Interviewer: One leucine on the target, a core-binding (CB) domain-containing protein from Ktedonobacteria, lies against both the first and second helices of our 84-residue minibinder. Here are the two chains.

Target: MLYEAVERLDALMAIGEKRGRAKAEARARGEPTFSFTDQRIHSFQTRSTYQDVIMRFLKWCRAQFGLNRLADIDIRADKLVCAYLEERITQQYSAWTLRTERAALRLFFQRRDLAASVVLPPRHLNAITRSRHPVERDRHIQPEHWRSLIDFCLGCGLRREEVRDVRVRDVYRRRDGVLVVQVVRGKGGKWREAPVLPDQEAQILAVIAGRKPEERIFPHLPEHLDIHACRRTYAQHLYQHLSEYALPALTRPLQMSEVDLSAALQVSQALGHERIDVVILYYLT

Starting binder: MTPVVNPAKNAEVLLNLFRELRAALEADPSDEEALESGEGYLRIGARLMEAVREAGQADEERMAELRRVANELYDAVEEAERRR

How do they meet?

Designer: That leucine is L261. Binder N10, V13 and L14 reach it from helix 1, and L48 from helix 2. The binder's N-terminal loop runs along target S257 to D260, while helix 2 also covers target M256, I276, I280 and L281. All the structures and binding outcomes we discuss come from computation, and none from experiment. Each mutant is compared with the parent sequence, meaning the best design up to that point.

Interviewer: What does V13S do in helix 1?

Designer: It is predicted to be deleterious. Valine rests against target L261 and S262, whereas serine keeps only L261. The binder shifts, and its K9 gains a salt bridge to target D260, but its V4 leaves target S257. A small polar side chain probably covers this patch less well, so valine stays.

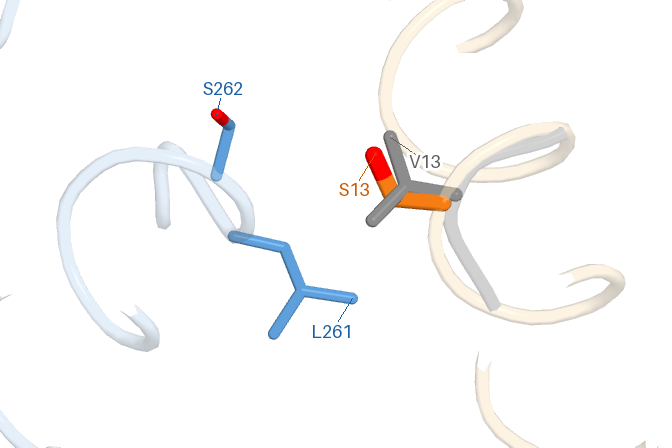
V13S beside target L261 and S262, with the old side chain in gray, the new one in orange and target residues in blue. The close-ups each come from a single predicted structure, whose polar contacts are dashed; some don't hold up in repeat predictions, and the text doesn't count them.

Interviewer: And N10P, in the same helix?

Designer: Computed binding goes down sharply. The asparagine hydrogen bonds to the target backbone at V259 and L261 and also leans on L261. With proline, the binder has no reliable placement. Proline cannot donate those hydrogen bonds and may also strain the helix, either of which could explain the loss.

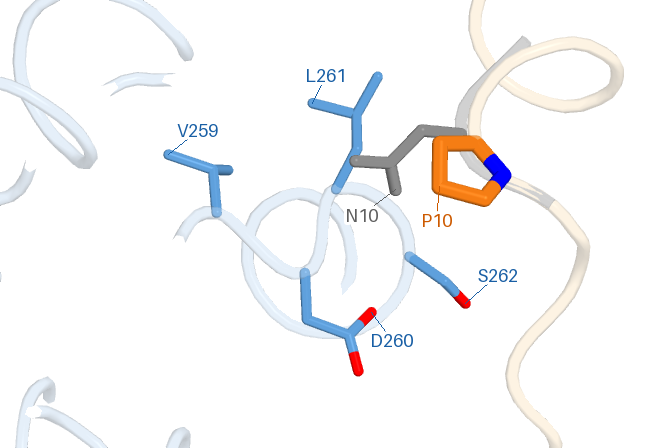
N10P with target V259, D260, L261 and S262.

Interviewer: How does K9H/N10G fare?

Designer: Predicted affinity is much lower, and again no trustworthy complex emerges. In the parent sequence, K9 only grazes target S262, so the likelier culprit is glycine, which removes the hydrogen-bonding side chain of N10 and tends to loosen helices. The mutations come together, though, so the histidine may share the blame.

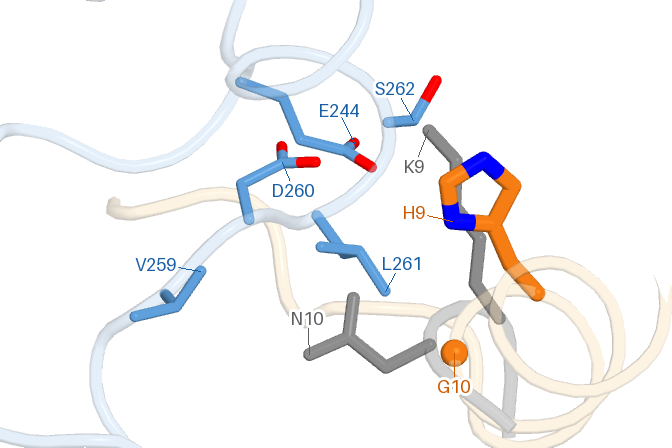
K9H/N10G with target E244 and V259 through S262.

Interviewer: What about V13L/R47A, in helices 1 and 2?

Designer: The pair is predicted to be neutral and is not kept. Leucine meets target L261 and S262 just as valine does, and alanine still touches target M256 in place of arginine. This suggests that position 13 accepts a slightly larger aliphatic group and that the charge at 47 matters little, although opposing effects could be cancelling.

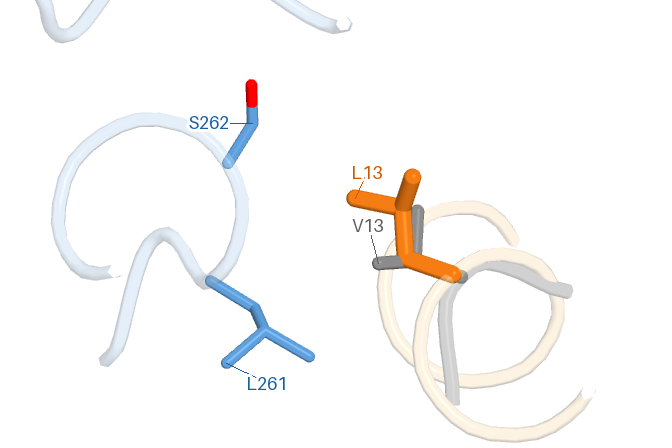
V13L against target L261 and S262.

Interviewer: What happens with N10R?

Designer: It is predicted to be strongly deleterious, leaving the binding arrangement uncertain. Arginine can donate hydrogen bonds, but it is probably too long to present them to the backbone of target V259 and L261 as asparagine does. Taken with proline and glycine, it points to a need for a short polar group in just the right place.

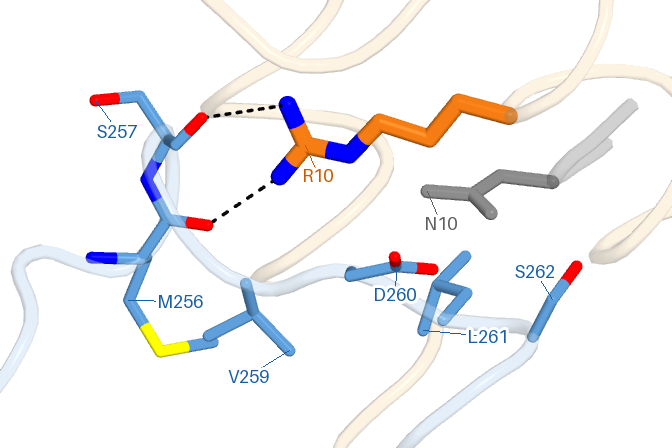
N10R among target M256, S257 and V259 through S262.

Interviewer: Further along helix 1, what does L17Y bring?

Designer: Computed binding is about the same, so the parent sequence stands. Leucine only brushes target L265, while tyrosine settles against it. The binder moves, and its E36 forms a salt bridge with target K187, but its V4 and V5 lose their hold on target S257. The gains and losses may simply balance.

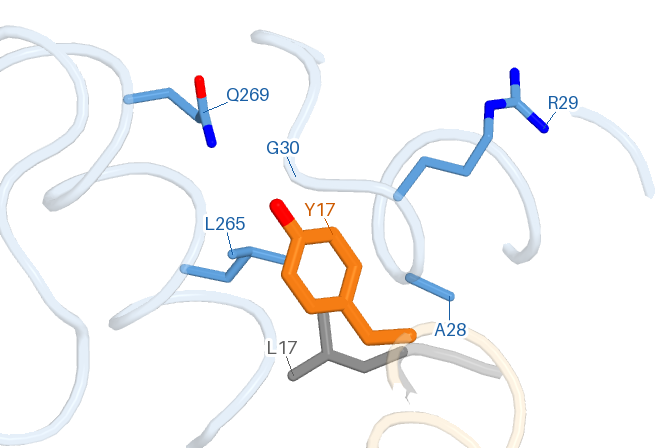
L17Y with target A28, R29, G30, L265 and Q269.

Interviewer: And V13Y?

Designer: Predicted affinity is far lower. Valine's fit against target L261 and S262 gives way to a complex that cannot be modelled with confidence. I infer that the aromatic ring is too bulky here. With serine unfavorable and leucine apparently tolerated, this position seems to suit a modest hydrophobic side chain.

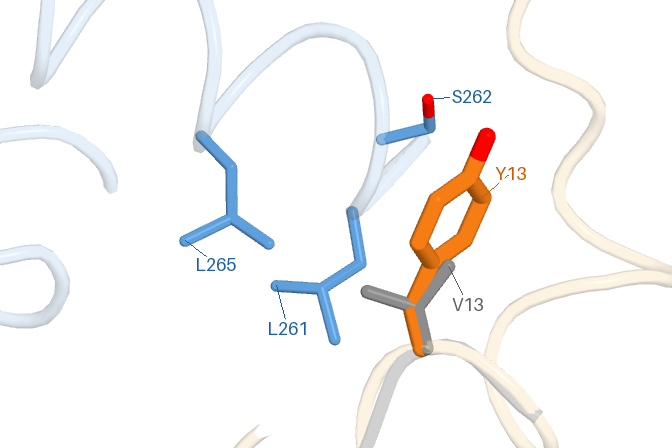
V13Y near target L261, S262 and L265.

Interviewer: E39R reverses a charge in helix 2. What follows?

Designer: Computed binding goes up, and this mutant becomes the parent sequence. Neither glutamate nor arginine makes a lasting contact with the target, so direct contacts don't explain it. The binder does shift: its E36 pairs with target R275 and its N6 makes a backbone hydrogen bond to target Y245, while V4 and V5 lose their links to target S257. The effect may be indirect, perhaps through the charge balance of helix 2.

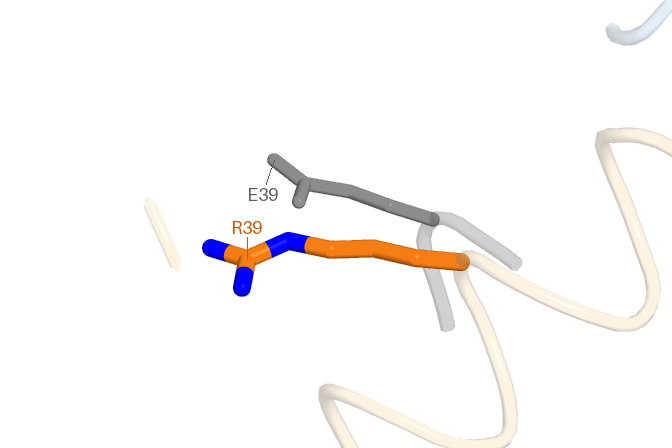
E39R on the binder, with no target residue near enough to be drawn.

Interviewer: On that background, what does V5I/R47G do?

Designer: Predicted affinity is essentially unchanged, and neither mutation is carried forward. In the binder's loop, isoleucine keeps valine's contacts with target Y245 and E258 but loses V259. Glycine at 47 hardly reaches target M256, and binder I44 loses that residue too. As with alanine earlier, the arginine side chain at 47 looks dispensable.

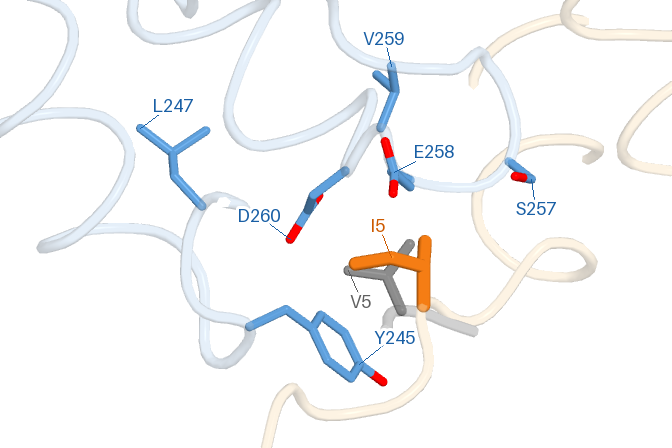
V5I beside target Y245, L247 and S257 through D260.

Interviewer: How about N6Y/D75Y, in the loop and helix 3?

Designer: Together they are predicted to be deleterious. N6 has only its backbone hydrogen bond to target Y245. In a shifted complex, the tyrosine hydrogen bonds to target S243 and the Y245 backbone, and lies against Y245, E258, V259 and D260. Position 75 has no stable target contact either way. The richer contacts don't explain the decline, and I cannot assign it to either mutation alone.

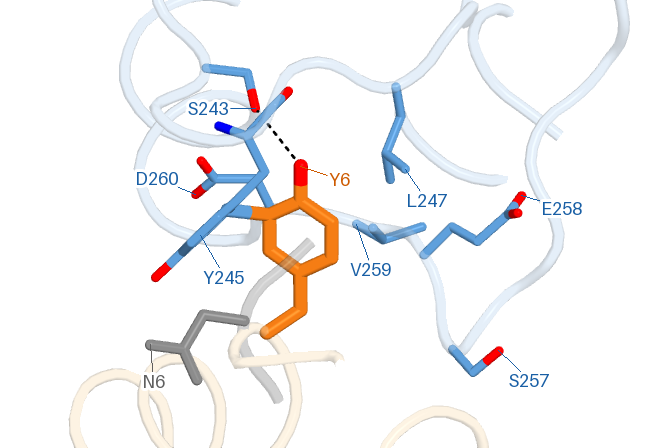
N6Y with target S243, Y245, L247 and S257 through D260.

Interviewer: What is the effect of A70D, also in helix 3?

Designer: It is predicted to be neutral, so alanine remains. Neither side chain engages the target consistently. The binder repositions, and its I44 trades target M256 for I276, an exchange of one hydrophobic neighbor for another that seems to cost little.

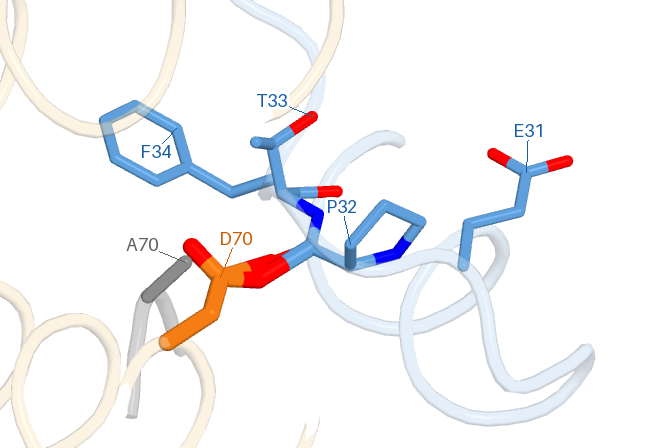
A70D with target E31, P32, T33 and F34.

Interviewer: And T2R/L17G, in the loop and helix 1?

Designer: Predicted affinity is higher, and both mutations join E39R in the parent sequence. Threonine has no regular partner, whereas arginine lies along target E258 and forms a salt bridge with it, despite the nearby positive charge of target R252. Glycine gives up the contact that L17 now makes with target L265. As the binder shifts, V4 and V5 regain target S257 and R43 meets target L281, while N6 loses its hydrogen bond to target Y245. The salt bridge is a plausible cause, but no mutant separates the two changes.

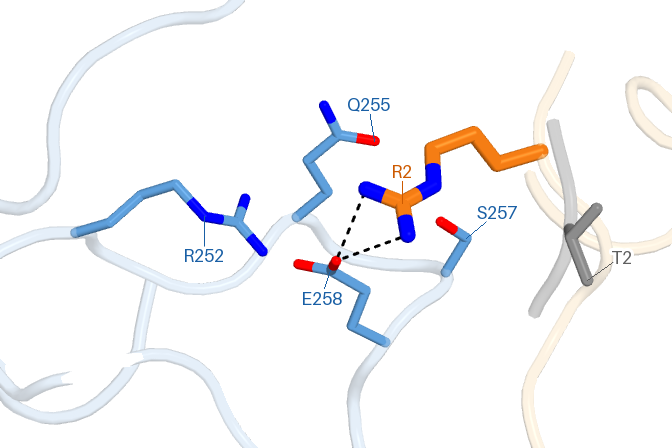
T2R beside target R252, Q255, S257 and E258.

Interviewer: What does L14F do in helix 1?

Designer: Computed binding goes down a long way, so leucine is retained. Both side chains contact target L261, and binder Y41 even picks up target L265, so the contacts alone don't account for the drop. Perhaps the larger, flat ring fits less well between L261 and the binder's own helices.

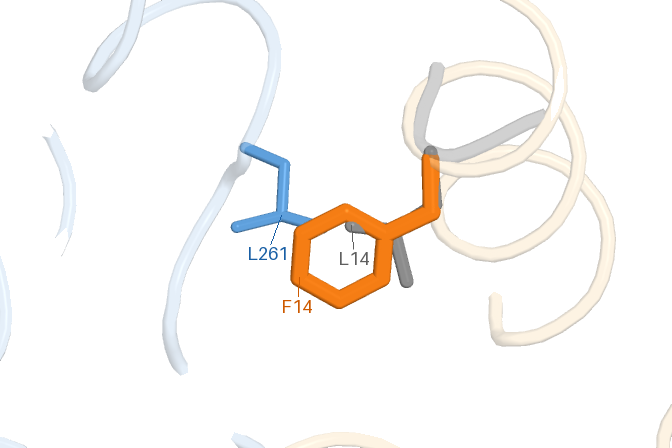
L14F against target L261.

Interviewer: And L48Y in helix 2?

Designer: That is predicted to be beneficial, and it is kept. Tyrosine preserves leucine's contacts with target M256 and L261 and extends to S257. The binder's loop also engages more closely, with R2 against target R252 and Q255, and V5 against target D260. This side of L261 seems to have room for a ring, and a polar tip may suit the neighboring serine.

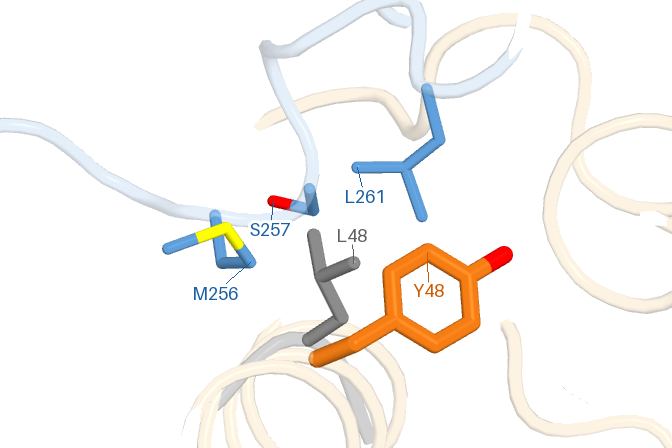
L48Y with target M256, S257 and L261.

Interviewer: Which design comes out best overall?

Designer: The one carrying T2R/L17G/E39R/L48Y. Its predicted binding is far better than that of the starting design, and its interface is modelled with confidence.

Final binder: MRPVVNPAKNAEVLLNGFRELRAALEADPSDEEALESGRGYLRIGARYMEAVREAGQADEERMAELRRVANELYDAVEEAERRR

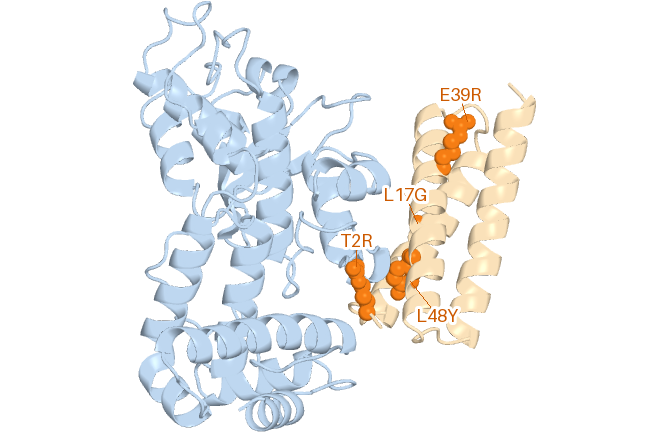
The whole final complex, with the target in pale blue, the binder in pale orange and the changed side chains of T2R/L17G/E39R/L48Y as orange spheres.

Interviewer: So what does this target want from a binder?

Designer: The predictions favor a close fit around target L261. On the binder, that means asparagine at 10 to hydrogen bond with the target backbone, a modest aliphatic residue at 13, leucine at 14, and tyrosine at 48 to span target M256, S257 and L261.

Around that center, the favored design lays V4 and V5 along the target, with a backbone hydrogen bond from V5 to target S257. Binder Y41 and I44 offer hydrophobic surface to target I276 and I280. Salt bridges join binder R2, E33 and R43 to target E258, K190 and D277, respectively, though the predicted benefit of R2 appears only alongside G17. Arginine at 39 is favored without any steady contact, and position 47 seems permissive.

The predictions argue against proline, glycine or arginine at 10, serine or tyrosine at 13, phenylalanine at 14, and the N6Y/D75Y pair. Next to target L261, they favor an aromatic ring at 48 in helix 2 and the original, smaller side chains in helix 1.